Editing a nanobody against the FAD assembly factor SdhE

The surface this nanobody covers on SdhE, an FAD assembly factor from Alcanivoracaceae, is made of parts of three helices, an adjoining loop and the C-terminal tail. A structure prediction model supplies both the structures and the effects of sequence changes, so everything here is computed rather than measured.

Target: MSLADLKRRYRWQCRRGASEVEVVLYGYLDHHFEQDSEANRALFPKLLECADVDMLEWFTARSEPQDLELRAYVRHILGLVSTPS

Starting nanobody: QVQLVESGGGSVQAGGSLRLSCVASGDTSSINIMGWFRQAPGKEREGVAALIRLFGNTYYADSVKGRFTVSLDNAKNTVYLQMNSLKPEDTALYYCAAGSWLIDEFLENQPADYWGQGTQVTVSA

Computed backbone of the complex, before any changes:
């Protein structure tokens, strides 16, 4: 499966109940996912499995993931999507 | 590697206003929150104001709420601190700060990942 095909598949899963979550997920997927490392790309489906309420807290800086690998990934994503293109 | 450069400090009489600026340069992809700390001589450094870059939410220390406004020009990677109704107790070295804080960590004065050199604000009685 090409990165473009995988990205399209994940994009369907970025539809969530909170717009702040969608802004971050779509922003990362659409603008940074393909050029990110293979290790980071492998974490995206794990992130998509997380509850919307948890991601909302993480993306608005109210809490962080307890899992250290996911925590580093969330910080990485937030830095990327916060940078003006 | 992020560099933060502050400007806009100076001397002003009580009741006056100053506007601080901080330009971020380098790889800013690791920064979620930008803000300002201050340190008066002989005192601990304390958080003043911060904002979340992506959503623009702002947070303030109680001592400055209603008087100070933090804002961001994200296209220029520049954060501002508009300081109104200045008091002598606002006299301090003001630092631009940036990193991957939680909001509660900022409010609890936890250290930033990146710091500027500081700009002096002096408020005369």
């Amino acid at each position: 499966m090409s990165l473009a095909d995988l990205k399209r598949r994940y994009r369907w899963q970025c539809r969530r109940g909170a717009s702040e979550v969608e802004v971050v997920l779509y922003g990362y997927l659409d603008h940074h996912f393909e050029q990110d490392s293979e290790a980071n790309r492998a974490l995206f489906p794990k992130l998509l499995e997380c509850a919307d309420v948890d991601m909302l807290e993480w993306f608005t800086a109210r809490s962080e993931p307890q899992d250290l690998e996911l925590r580093a990934y969330v910080r990485h994503i937030l830095g990327l999507v916060s940078t003006p293109s | 590697q992020v560099q933060l450069v502050e400007s806009g400090g100076g001397s002003v009489q009580a009741g006056g206003s100053l506007r601080l600026s901080c330009v971020a340069s380098g790889d800013t992809s690791s920064i979620n929150i930008m803000g300002w700390f201050r340190q008066a001589p002989g005192k601990e450094r304390e958080g003043v104001a911060a904002l979340i870059r992506l959503f623009g939410n702002t947070y303030y220390a109680d001592s400055v709420k209603g008087r100070f406004t933090v804002s961001l020009d994200n296209a220029k990677n520049t954060v501002y601190l508009q300081m109104n109704s200045l008091k002598p107790e606002d006299t301090a070295l003001y630092y631009c700060a940036a990193g991957s804080w939680l909001i509660d960590e900022f409010l609890e004065n936890q250290p930033a990942d990146y710091w500027g050199q500081g700009t002096q604000v002096t408020v005369s009685a």

Numbering runs sequentially along each chain, with no antibody scheme. Initially, the binder's CDR1 rests on target L78 and L80. Its CDR2 covers target E20, V23, V24, T60 and V81 and reaches the tail, while CDR3 lies along target loop residues A61 to E64. Every edit is in the binder, and each candidate is built on the best design so far, called the template.

Per the model, R53S/I103D probably impairs recognition of the target. In the template, R53 hydrogen-bonds to the backbone of target S82, and I103 lies against target A61, sharing a backbone hydrogen bond. The candidate has no reliable pose. Serine's short reach or aspartate's charge could be responsible.

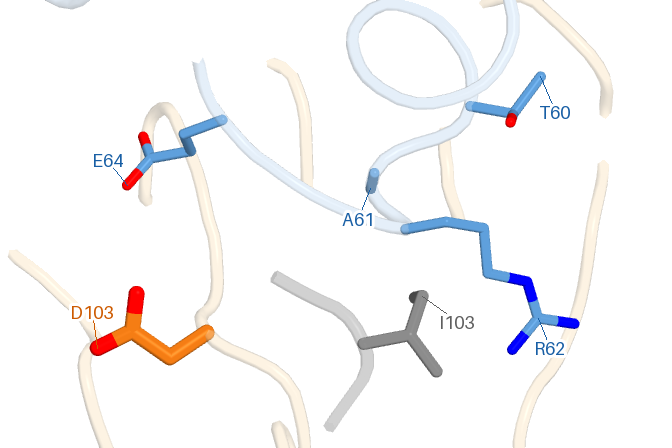
I103D laid onto the earlier design's pose near target T60, A61, R62 and E64, with the old side chain gray, the new one orange and the target's residues blue. Each close-up shows one of several predicted models, with close polar atoms joined by dashes; the text counts only contacts that most of the models share.

If I33V/F55G goes ahead, the template is predicted to remain the better binder. I33 only grazes target A61, whereas F55 covers target E20, V23, V24 and T60. The model cannot place this candidate confidently, and stripping the ring from that largely nonpolar patch is the likelier cause.

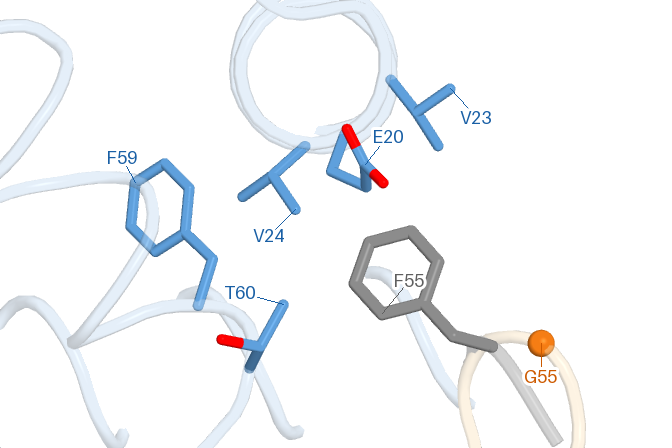
F55G laid onto the earlier design's pose, with target E20, V23, V24, F59 and T60.

R53H/S100N, when placed in the template, shifts predicted binding unfavorably, leaving no dependable pose. S100 hardly meets target R75, so suspicion falls on position 53, where histidine may not reach the target S82 backbone as arginine does.

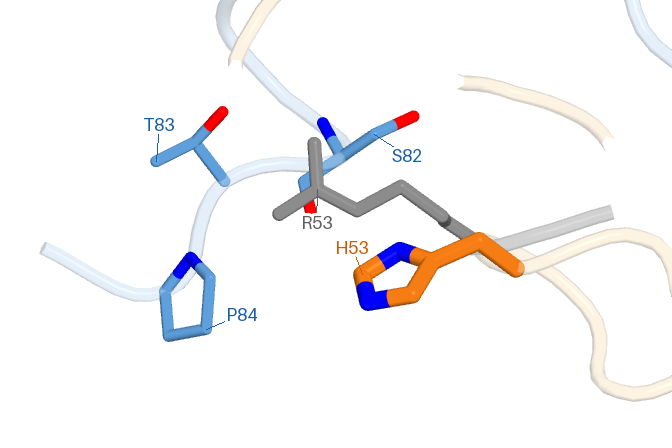
R53H beside target S82, T83 and P84.

Under S30T/F55H, modelled binding is worse and the pose is uncertain. S30 only brushes target G79. Histidine keeps a ring at 55, but a smaller, more polar one, which plausibly suits target V23 and V24 poorly.

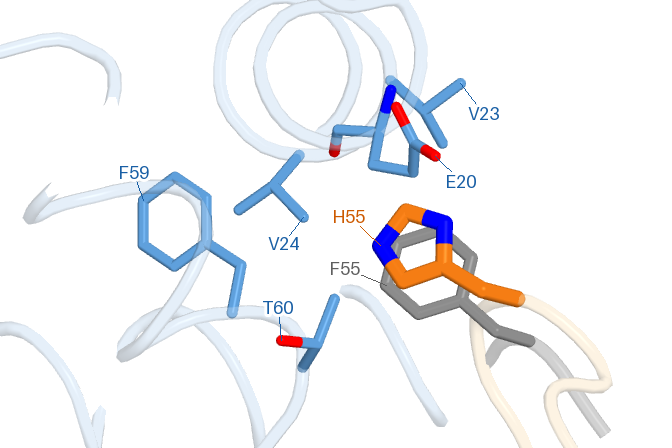
F55H with target E20, V23, V24, F59 and T60.

For the R53N/L102Q candidate, predicted binding is weaker than the template's. It shortens the side chain that reaches target S82 and puts a polar amide where L102 lies against target A61, S63 and E64. With no trustworthy pose, the two effects cannot be separated.

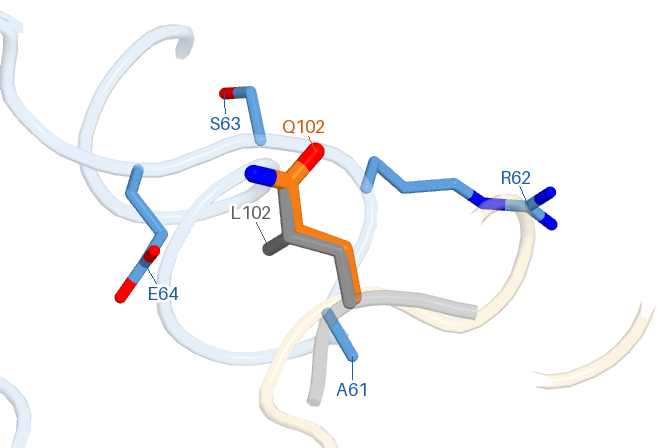
L102Q along target A61, R62, S63 and E64.

The model suggests that I52R/I103T probably weakens recognition, and it finds no convincing placement. The template's isoleucines touch target T60 and A61, respectively. A long, charged arginine may crowd the first site, or threonine may offer too little nonpolar surface at the second.

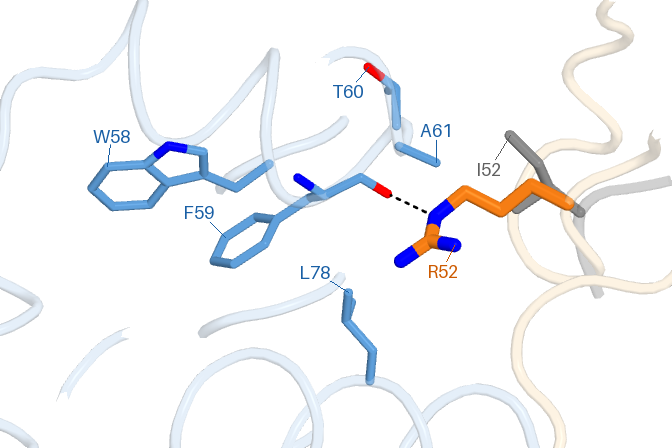
I52R near target W58, F59, T60, A61 and L78.

With Y59G/I103R, the template is expected to stay ahead, and the candidate's pose is unresolved. Binder Y59 only skims target R62. Arginine at 103 could be repelled by that same residue, though glycine at 59 might also loosen CDR2.

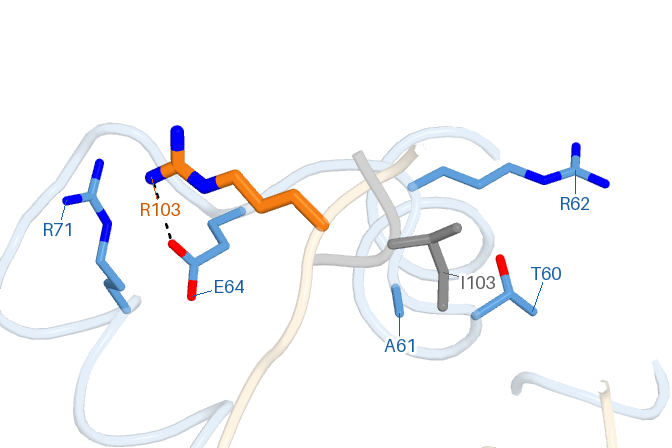
I103R near target T60, A61, R62, E64 and R71.

Putting N32S/L102M into the template leaves predicted binding about where it was. Serine touches target L78 as asparagine did. Methionine, flexible and nonpolar, keeps leucine's contacts with target A61, S63 and E64 and adds R62, which also forms a salt bridge with binder D104. These additions bring no clear gain, and the edits are not kept.

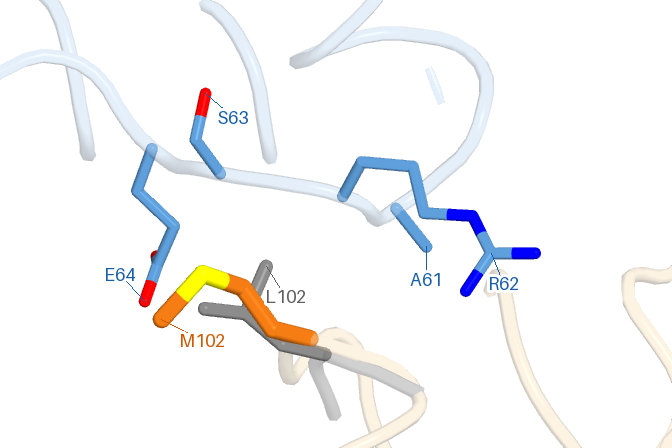
L102M against target A61, R62, S63 and E64.

Under L102Y, computed binding is worse. Leucine's fit along target A61, S63 and E64 gives way to an uncertain pose. This edit stands alone, so it suggests that the site has trouble accommodating a bulky, rigid ring.

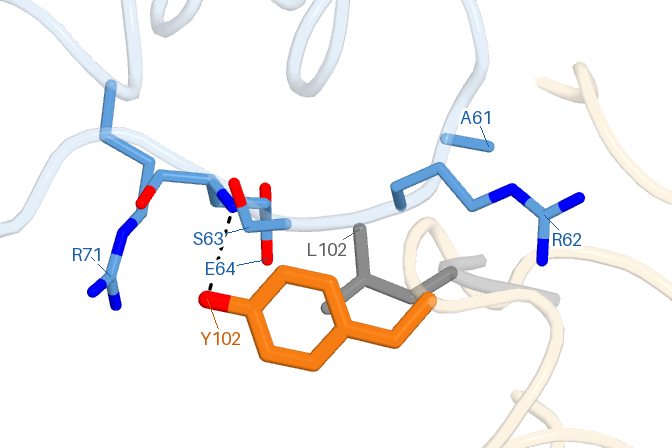
L102Y with target A61, R62, S63, E64 and R71.

The F55Y candidate has predicted binding on par with the template's. Tyrosine still touches target E20 and T60 and adds a hydrogen bond to the E20 backbone. However, it gives up target V23 and V24, and binder L102 loses target A61. The polar gain may simply offset the lost packing, and the template keeps F55.

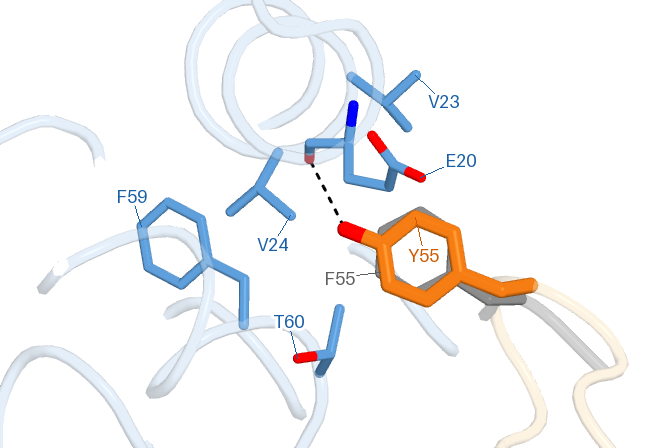
F55Y with target E20, V23, V24, F59 and T60.

According to the model, L102F/I103L probably harms recognition. Both residues facing the target loop around A61 stay hydrophobic, yet no firm pose emerges, so shape seems to matter. The ring at 102 echoes the tyrosine result, although leucine's different branching at 103 may contribute.

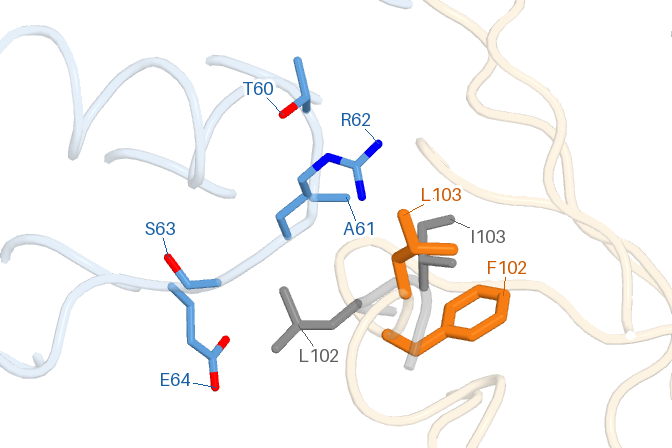
L102F/I103L beside target T60, A61, R62, S63 and E64.

If S100R/I103P is applied, the template is again the better predicted binder, with the candidate lacking a credible pose. Proline has no backbone NH and restricts the chain, which could disrupt I103's hydrogen bond with target A61. Arginine at 100 also brings a positive charge near target R75.

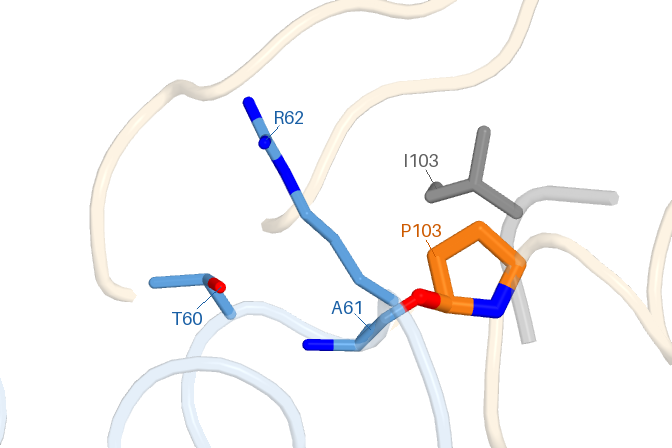
I103P near target T60, A61 and R62.

W101G/L102I, placed in the template, shifts predicted binding very favorably. W101 only grazed target A61, and glycine makes glancing contact with target A61, E64 and R75. Isoleucine keeps leucine's contacts with target S63 and E64 and trades A61 for R62. Such modest changes hardly explain so large a gain. Shedding an underused bulky side chain may let CDR3 settle better, but neither edit is isolated. This candidate becomes the template.

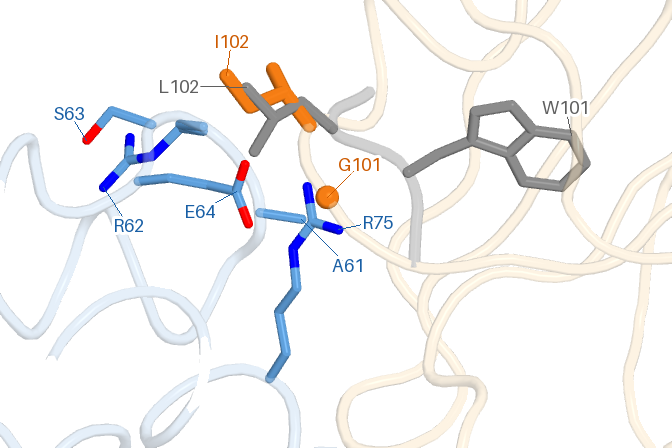
W101G/L102I with target A61, R62, S63, E64 and R75.

Under S100G/G101L, predicted binding is worse. Leucine lies against target E64, R71 and R75, where glycine made little contact, while position 100 loosens its hold on R75. Binder S30 and D113 gain packing and a salt bridge, respectively, with target R75, and binder S29 gains a backbone hydrogen bond with target L80. But binder I52 loses target T60 and F55 loses target V24, so the added bulk may shift the nanobody at CDR2's expense.

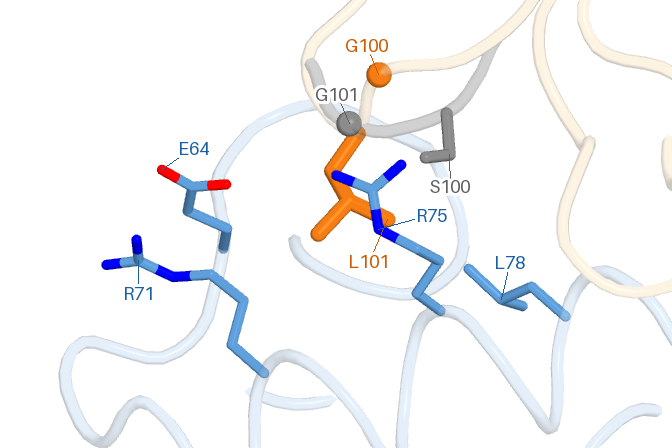
S100G/G101L near target E64, R71, R75 and L78.

For F55L, modelled binding is weaker than the template's. Phenylalanine here spans target E20, V23, V24, F59 and T60. Leucine keeps E20, F59 and T60 but misses both valines, and binder L54 picking up V23 apparently does not compensate. The patch seems to need an aromatic ring's breadth.

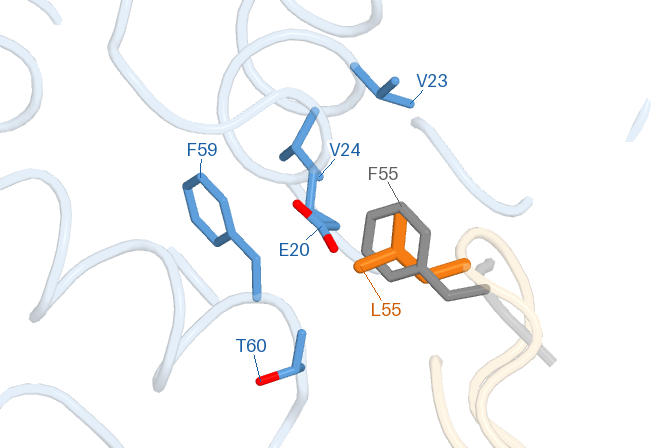
F55L with target E20, V23, V24, F59 and T60.

Per the model, D104E probably enhances recognition. The edit keeps the negative charge and lengthens the side chain by one carbon. Neither residue makes steady contact with the target in this background, so the contacts do not explain the gain. E104 joins the template.

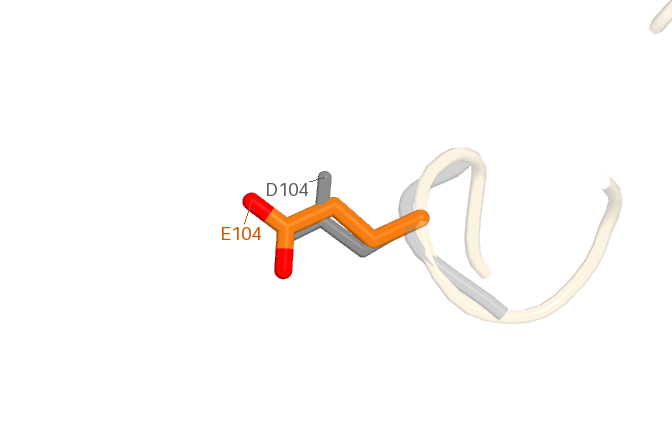
D104E, with no target residue close enough to be drawn.

If S29P/G101D goes ahead, the template is predicted to be the far better binder. S29 rests on target L80, and G101 sits lightly by target A61, E64 and R75. The candidate has no reliable pose. Proline may distort CDR1, while aspartate removes glycine's flexibility and could repel target E64.

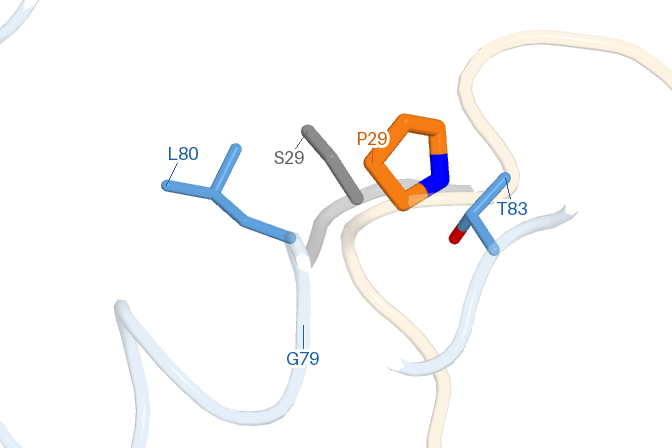
S29P beside target G79, L80 and T83.

N32Y/I52T, introduced into the template, shifts predicted binding favorably. Tyrosine keeps asparagine's contact with target L78 and extends to R75, whose long side chain suits an aromatic neighbor. Threonine only brushes target T60 and A61, where isoleucine sat snugly. Binder S29, L54 and F55 also lose target L80, S82 and F59, respectively. The tyrosine is a plausible source of the gain, but its effect is not separated from the threonine's. Both edits are kept.

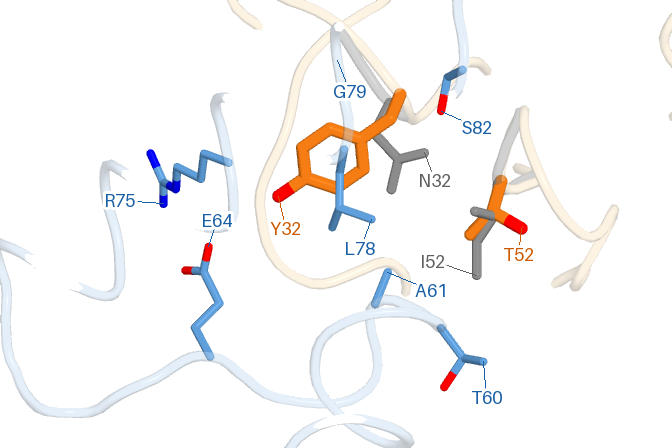
N32Y/I52T with target T60, A61, E64, R75, L78, G79 and S82.

The best design overall carries N32Y/I52T/W101G/L102I/D104E. It has a confidently modelled interface and is predicted to bind far better than the starting nanobody.

Final nanobody: QVQLVESGGGSVQAGGSLRLSCVASGDTSSIYIMGWFRQAPGKEREGVAALTRLFGNTYYADSVKGRFTVSLDNAKNTVYLQMNSLKPEDTALYYCAAGSGIIEEFLENQPADYWGQGTQVTVSA

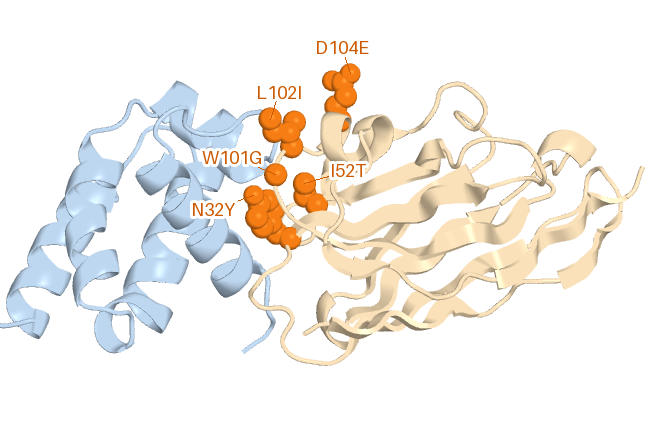
The whole final complex, with the target pale blue, the binder pale orange and the side chains that differ from the start as orange spheres.

For this target, the predictions favor an aromatic residue at binder position 55, over target E20, V23 and V24, with nonpolar L54 against target V81. Phenylalanine and tyrosine fare similarly at 55, while leucine falls short. Along the target loop, they favor a nonaromatic, hydrophobic residue at 102, and I103 with its backbone hydrogen bond to target A61. The preferred combination pairs I102 with G101 and adds E104.

At the target's C-terminal end, the favored design lays Y32 on target R75 and L78, with T52 accompanying it in CDR2. Hydrogen bonds hold the tail, from binder R53 and framework N74 to the target S82 backbone and from binder T28 to target T83.

The clearest things to avoid are tyrosine at 102 and leucine at 55. The predictions also lean against replacing R53 or I103, putting glycine or histidine at 55, and restoring a side chain at 101, though that evidence comes only from paired edits.